The target is a YokE-like PH domain-containing protein from Amycolatopsis. Its binding site is a patch of strands, bordered by loops and a helix, that mixes aromatic, aliphatic and charged side chains.

Target sequence: MPMPANARERCREFLEDGEVIQYLIPGISLYVDGVRTRAAFFIVVTDRAITVLYGGRFRRYSPKAVYDRVSRRTEIGPVEVHPSLGPVLSFARLHLEIDEEYVSAVRAANLEGAHDLPPDPLPDL

Our starting minibinder, 65 residues long: NHVAGVNYSDPLDTFIIGVIAARLSPRERRRFIREVVRRMRRRGYSEEQVRRLVREIEEFVRRHQ

Computed backbone of the complex, before any changes:
């Protein structure tokens, strides 16, 4: 799922002032809380938390609501690769199709959250 | 801005609102519903639409307990 050009800025509106986005992972749901529902979601990993944003119908990735917000130390996953669907991420009672290019971001976010690594001071990343 | 872009007439959006509400503690859920109501009123939804949505959320939550 391609990321719209200003997706970071739109997601930042749902975060605290000064909260730093480390990873932004878009996906399309297969299931929401056990119900077969196709909708856009964003997993926003920051220096403070992991925030899951509901993005509405599969159209242009415009965050609408905070679906969930959990501790930065929470593990994201598992990711299972399916032959016809590609990578499917289980998180926050969602099953999300994510593009393969984001699997490394999931792994990096988990590694950094578990090891309490110092935040990278890069702006807007 | 926890619900800034929600269309309260769209069944997908209202389903997601219900799922969110069902996972909150009773105290958090009351705060969340008050915020939903406040935003609906600011955006010009009628009192009937507001009451209908609140009832739908409460029924959804009851079914999922």
């Amino acid at each position: 799922m391609p990321m719209p050009a200003n997706a970071r800025e739109r997601c930042r509106e749902f975060l605290e002032d000064g909260e730093v986005i480390q990873y932004l992972i878009p996906g399309i749901s297969l299931y929401v809380d056990g119900v077969r529902t196709r909708a856009a979601f964003f997993i926003v990993v920051t220096d403070r938390a992991i925030t899951v944003l509901y993005g509405g119908r599969f159209r242009r990735y415009s965050p609408k609501a905070v679906y969930d917000r959990v501790s930065r130390r929470t593990e994201i996953g598992p990711v299972e690769v399916h032959p016809s669907l590609g990578p499917v991420l289980s998180f926050a009672r969602l099953h999300l199709e994510i593009d393969e290019e984001y699997v490394s971001a999931v792994r990096a976010a988990n590694l950094e959250g578990a090891h309490d690594l110092p935040p990278d001071p890069l702006p807007d990343l | 801005n926890h619900v800034a872009g929600v269309n309260y007439s769209d069944p997908l959006d209202t389903f997601i609102i219900g799922v969110i509400a069902a996972r909150l503690s009773p105290r958090e859920r009351r705060r969340f519903i008050r915020e939903v109501v406040r935003r609906m009123r600011r955006r010009g939804y009628s009192e009937e639409q507001v009451r209908r949505l609140v009832r739908e959320i409460e029924e959804f939550v009851r079914r999922h307990q």

Every structure and binding effect here is predicted by computer, not measured. We compare each design with the baseline, the best design so far, and all swaps are in the binder.

## A4→K

A4, in the binder's opening loop, rests on target F14 and makes a backbone hydrogen bond with target K64. Does A4→K cost us any binding?

No, predicted binding improves, and this becomes the baseline. Lysine keeps both contacts and adds a salt bridge to target E13, the likely source of the gain.

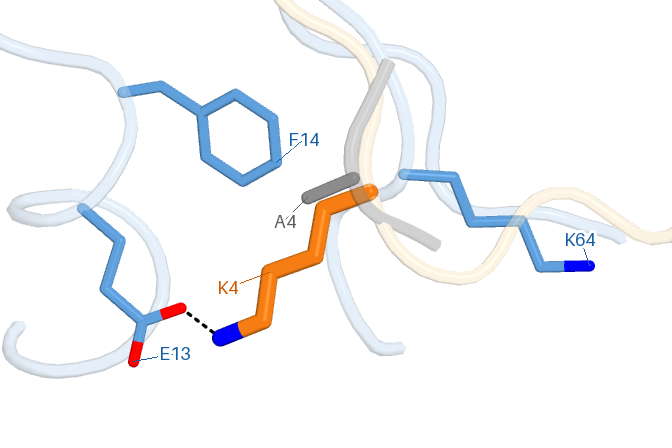
A4→K beside target E13, F14 and K64, with the old side chain gray, the new one orange and target residues blue. Each close-up shows one of several predicted models, with close polar atoms joined by dashes; the text goes by what most predictions agree on, which may be fewer bonds.

## H2→L and R23→K

Loop residue H2 touches target F14 and pairs with the backbone of V66. R23, in the first helix, lies against target Y67 and D68, bonding to the former's backbone and salt-bridging the latter. After H2→L with R23→K, does binding go down?

No, it is predicted to go up, and we carry both forward. The hydrogen bonds and salt bridge survive, while L2 leaves target F14. These contacts explain little, and this design cannot separate the swaps.

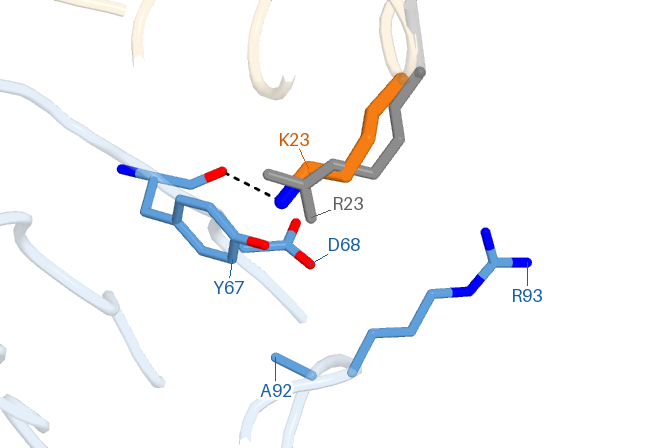
R23→K near target Y67, D68 and R93.

## L12→Y and V19→L

In the first helix, L12 sits against target A39, Y54 and R57, and V19 against target D33 and Y67. Does L12→Y with V19→L loosen the binder's hold?

Yes, the modelled hold weakens, so the baseline stays. L19 keeps its partners, but Y12 retains only R57. Binder D10, F15 and I16 lose target R57, T37 and V32, respectively. Extra bulk at either position may unseat the helix.

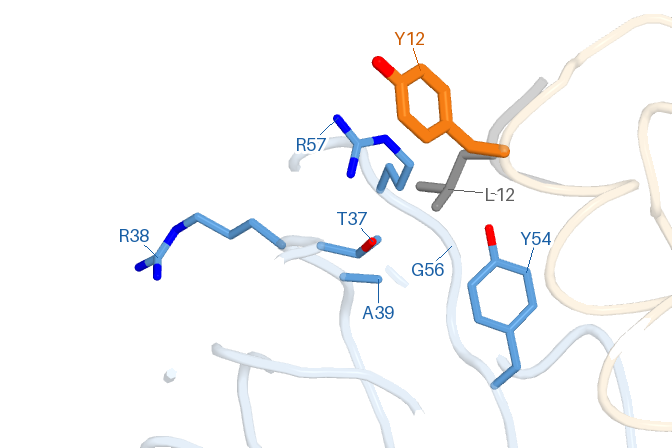
L12→Y among target T37, A39, Y54 and R57.

## K23→D

Binder K23 lies on target Y67, bonds to its backbone and salt-bridges target D68. Would we expect K23→D to bind less well than the baseline?

Yes, far weaker binding is expected, and we keep lysine. No reliable bound structure emerges, but an acid facing the target's acidic D68 plausibly turns attraction into repulsion.

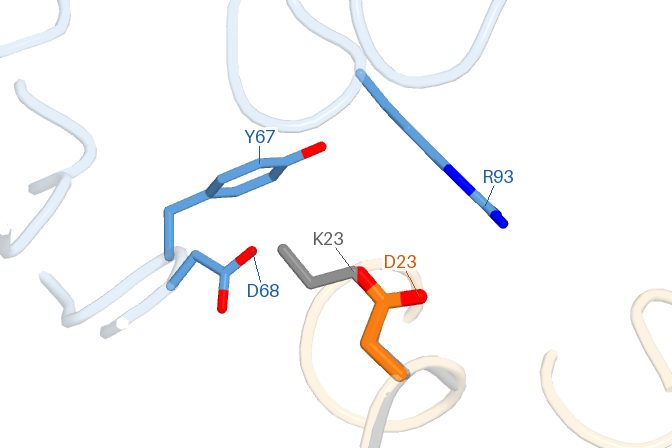
K23→D laid onto the baseline's pose, near target Y67, D68 and R93.

## V3→E

V3, in the opening loop, leans on target A65. Does V3→E improve affinity?

No, predicted affinity drops, and valine stays. Glutamate only grazes target K64. Branched valine favors an extended backbone, which may help this loop lie along the target's strand.

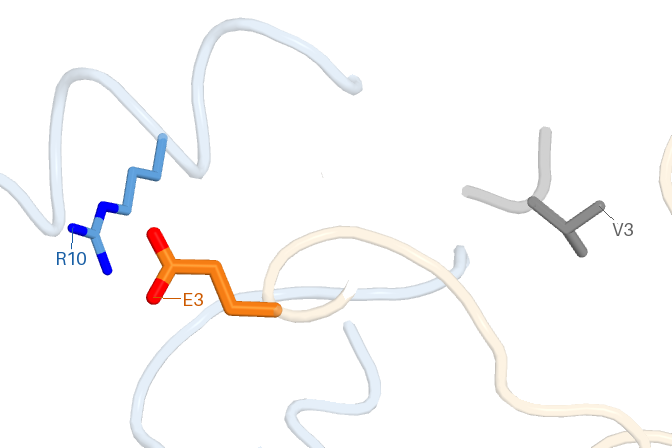
V3→E near target R10, with the old binder laid onto the new pose.

## G5→N

G5, in the same loop, just brushes target K64. Is there a price for G5→N?

No, computed binding holds about level, and the baseline is unchanged. Asparagine makes the same faint contact, so there seems to be room for a side chain but little for it to grip.

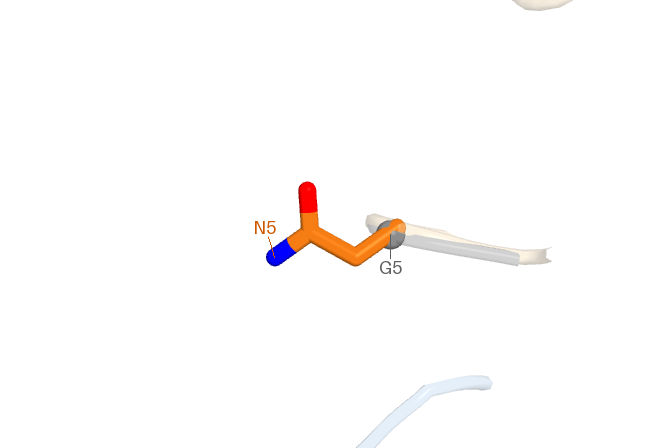
G5→N, with no target residue close enough to draw.

## R39→S

R39, in the binder's second helix, has no lasting contact with the target. After R39→S, does binding fall?

No, it is predicted to rise, and S39 joins the baseline. Serine has no steady partner either, although binder H64 gains a hydrogen bond to target D33. Any effect is presumably indirect; the local contacts do not explain it.

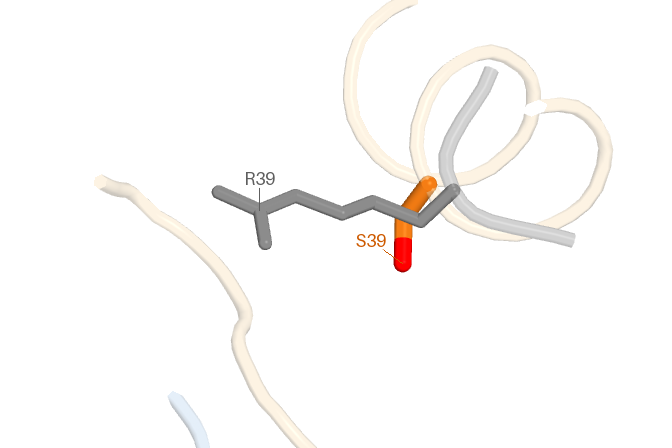
R39→S, with no target residue within drawing range.

## L12→M

Binder L12 now rests on target A39 and R57. Does L12→M reduce the binder's hold?

No, the modelled hold is much the same, and leucine stays. Methionine keeps target R57 and trades A39 for T37, apparently an even exchange for a flexible side chain of similar size.

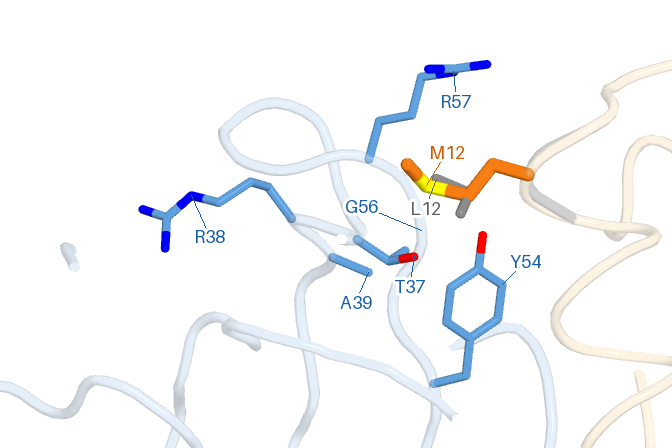
L12→M beside target T37, A39, Y54 and R57.

## D10→M

D10, in the loop before the first helix, forms a salt bridge with target R57. Should we anticipate weaker binding from D10→M?

Yes, much weaker binding is predicted, so we keep aspartate. The variant cannot be placed on the target with confidence. Neutral methionine cannot form the bridge, which suggests that this charge pair anchors the binder.

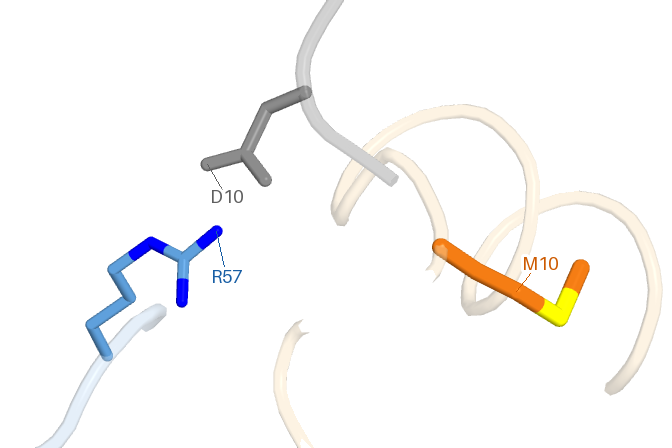
D10→M laid onto the baseline's pose, beside target R57.

## I20→L

I20, in the first helix, presses against target Y67. Does I20→L raise affinity?

No, predicted affinity falls sharply, and isoleucine stays. Leucine still reaches Y67, but binder I16 loses that ring, K23 loses its bridge to target D68, and N1 its backbone bond to target E13. These side chains are isomers, so shape probably matters for seating the helix.

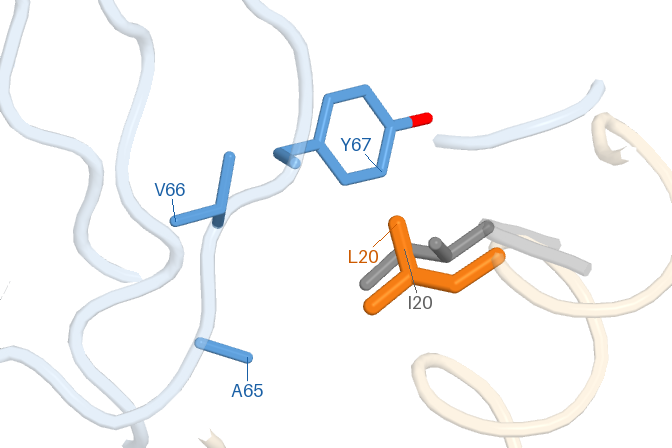
I20→L against target A65, V66 and Y67.

## K4→W and L12→F

Binder K4 touches target E13 and F14, salt-bridging E13 and bonding to the backbone of K64. Binder L12 meets target A39 and R57. Does K4→W with L12→F cost us binding?

Yes, computed binding weakens, and neither is kept. W4 retains target F14 and K64 but loses E13. F12 adds target T37 and Y54, yet binder I16 and V19 leave target V32, and D13 stops packing against target K64. The missing bridge, the bulkier ring at 12, or both could be responsible.

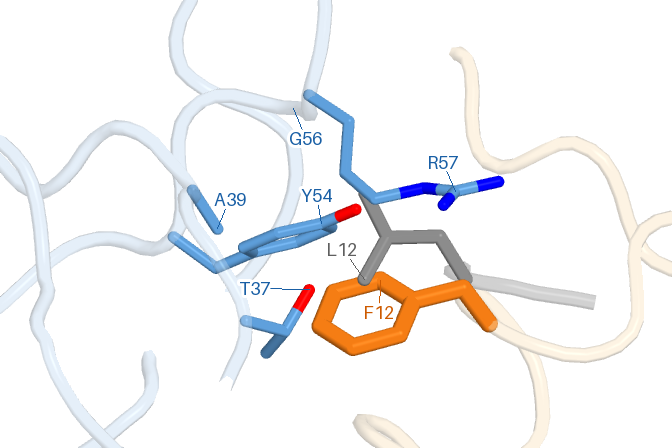
L12→F among target T37, A39, Y54 and R57.

## H64→R

H64, in the binder's third helix, hydrogen-bonds to target D33. After H64→R, does binding decline?

No, it is predicted to stay about level, and histidine remains. Arginine makes a salt bridge with the same aspartate. Perhaps the cost of ordering and desolvating a long charged side chain offsets the attraction.

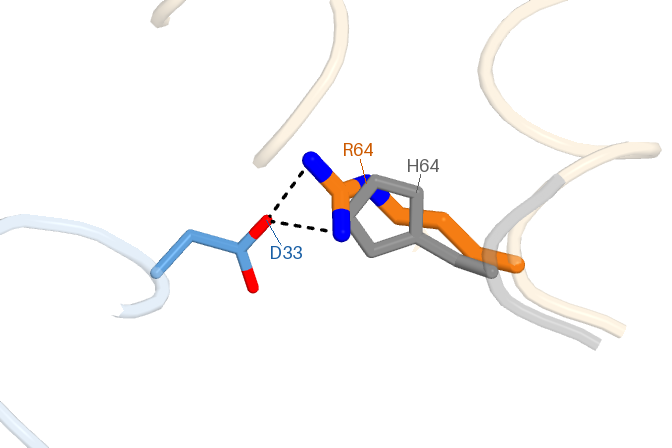
H64→R beside target D33.

## V3→L and I16→M

Binder V3 lightly brushes target F14, K64 and A65, while I16, in the first helix, nestles among target V32, Y54 and Y67. Does V3→L with I16→M weaken the hold?

Yes, the modelled hold is far weaker, and we keep neither. L3 makes only glancing contacts. M16 adds target F41, but binder V19 loses target Y67, and N1 its backbone bond to target E13. Both swaps remove branching next to the backbone, and either might disturb the fit.

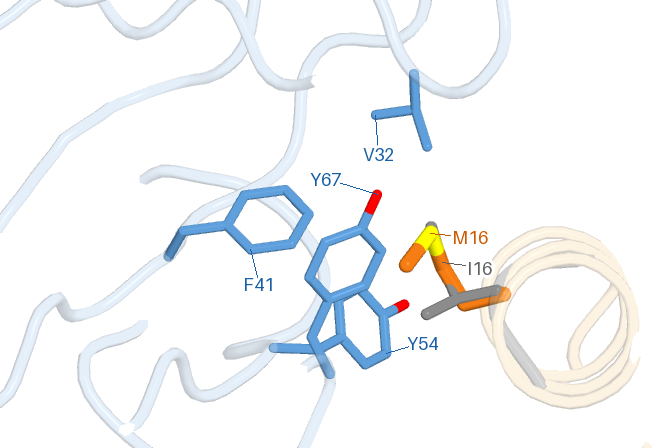
I16→M among target V32, F41, Y54 and Y67.

## V3→S

Again we start from binder V3, skimming target F14, K64 and A65. Would we expect V3→S to bind less well?

Yes, weaker binding is expected, so valine remains. Serine hydrogen-bonds to the backbone of target K64, while binder N1 leaves target E13 and takes over L2's backbone bond with target V66. The loop appears to slip along the strand. As with glutamate, losing valine may compromise its alignment.

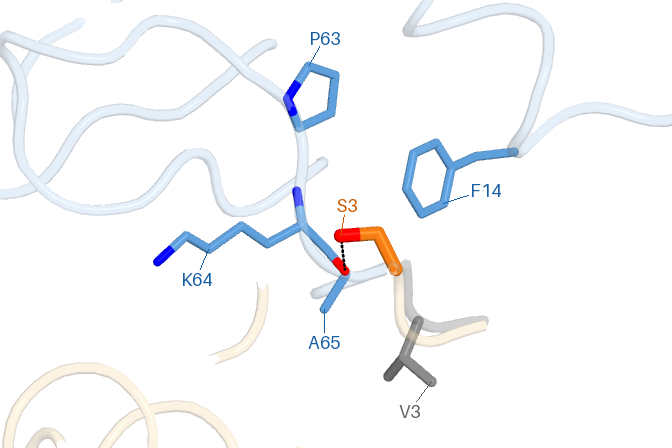
V3→S near target F14, P63, K64 and A65.

## K23→R

Binder K23 engages target Y67 and bridges to target D68. Does K23→R, restoring the starting residue, improve affinity?

No, predicted affinity is roughly steady, and lysine stays. Arginine bridges to target D33 instead and hydrogen-bonds to Y67, but lies against the target's similarly charged R93. Either positive residue seems to serve, which suggests that H2→L supplied the earlier paired gain.

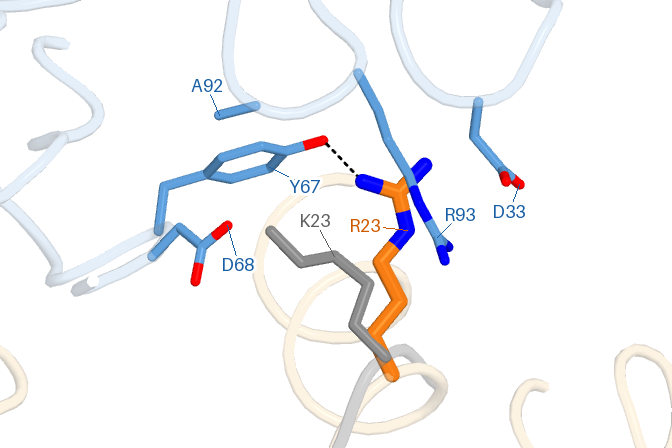
K23→R among target D33, Y67, D68 and R93.

## L12→M and I20→M

Binder L12 contacts target A39 and R57, and I20 contacts target Y67. Do we give up any binding with L12→M and I20→M?

Yes, computed binding drops, and the baseline stands. M12 adds target T37 and M20 adds target A65 and V66, but binder N1 loses its backbone bond to target E13. Since L12→M alone is about neutral, suspicion falls on position 20, where isoleucine's shape again seems preferred.

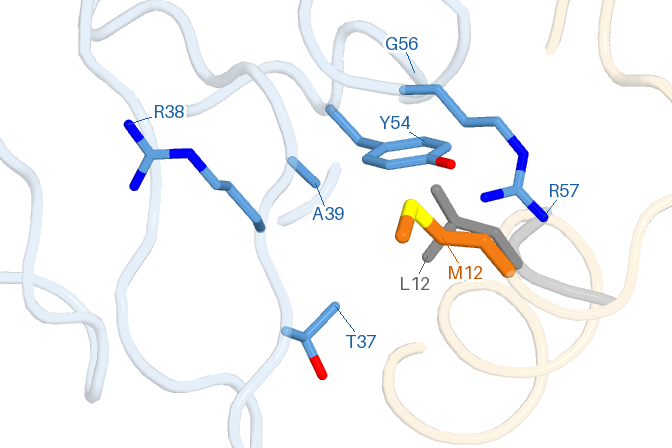
L12→M in the paired design, near target T37, A39, Y54 and R57.

## D13→W

D13, in the first helix, lies against target Y54 and K64, hydrogen-bonding to one and salt-bridging the other. After D13→W, does binding go down?

Yes, it is predicted to fall steeply, and aspartate stays. There is no trustworthy bound structure to inspect. Tryptophan removes the charge and probably crowds a spot suited to a small polar group.

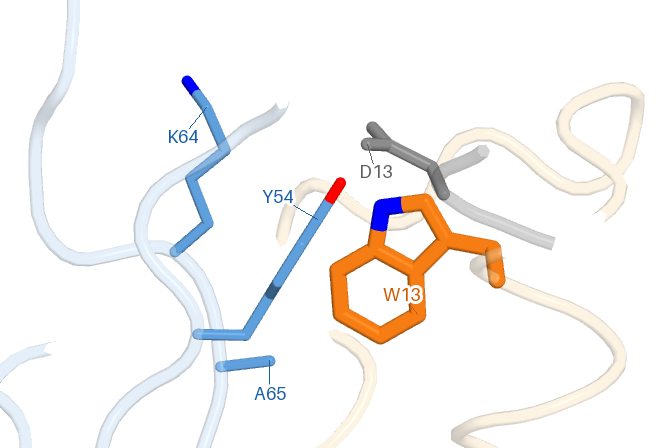
D13→W laid onto the baseline's pose, near target Y54, K64 and A65.

## L2→F

Binder L2 rests on target V66 and pairs with its backbone. Does L2→F reduce the binder's grip?

Yes, the modelled grip loosens, and we keep leucine. Phenylalanine preserves the backbone pairing but loses the packing, and binder N1 loses its backbone bond to target E13. A flat ring, like the starting histidine's, may fit less comfortably here.

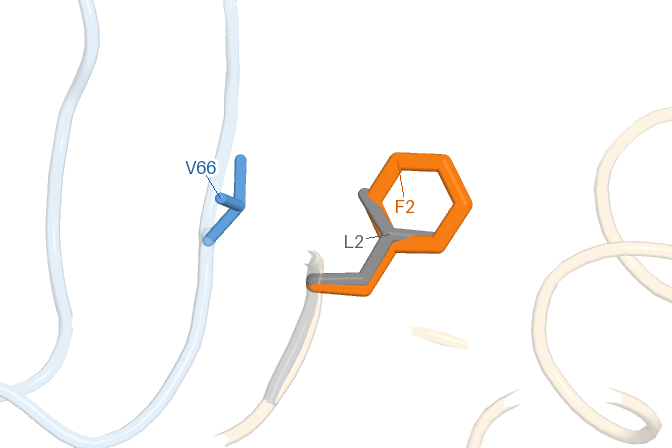
L2→F beside target V66.

## L12→M and D13→N

Binder L12 sits on target A39 and R57, while D13 bonds to target Y54 and bridges to K64. Should we anticipate weaker binding from L12→M with D13→N?

Yes, weaker binding is predicted, and neither is kept. M12 trades target A39 for T37; N13 keeps target Y54 but loses the bridge. Binder G5 gains a bond to target K64, while K4, V19 and H64 shed contacts. With L12→M tolerated alone, the lost charge is the likelier cause.

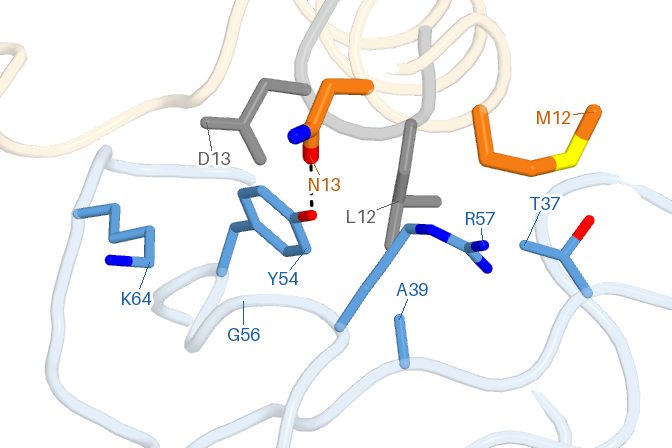
L12→M and D13→N near target T37, A39, Y54, R57 and K64.

## The best design and what the target wants

The best design is the baseline set by R39→S, which also carries H2→L, A4→K and R23→K. It is predicted to bind far better than the start, with a confidently modelled interface.

Final sequence: NLVKGVNYSDPLDTFIIGVIAAKLSPRERRRFIREVVRSMRRRGYSEEQVRRLVREIEEFVRRHQ

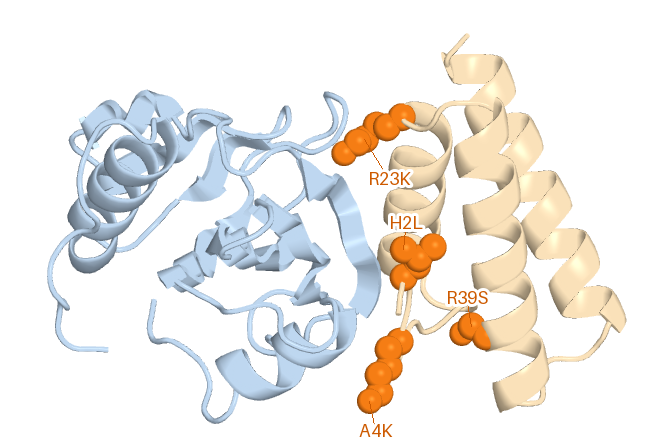
The whole final complex, target pale blue and binder pale orange, with the side chains from H2→L, A4→K, R23→K and R39→S as orange spheres.

The predictions favor an opening loop whose backbone pairs with target K64 and V66, with leucine at binder position 2 and valine at 3. They also favor matched charges: lysine at 4 for target E13, aspartate at 10 for target R57, aspartate at 13 for target K64 and Y54, and at 23 either lysine for target D68 or arginine for target D33.

The binder's first helix supplies a hydrophobic face, with leucine or methionine at 12, F15 against the target's V32, V35 and T37, and I16, V19 and I20 around target Y67. The case for isoleucine is clearest at 20, since 16 and 19 change only in paired swaps and 15 is untested. Position 5 tolerates asparagine and 64 arginine, while serine is favored at 39 for unclear reasons.

The predictions argue against removing the acids at 10 and 13, putting an acid at 23 or replacing the branched residues at 3 and 20. Aromatic rings also fare poorly at 2 and, less certainly, at 4 and 12. On this surface, matching charge and shape appears to count for more than reaching additional residues.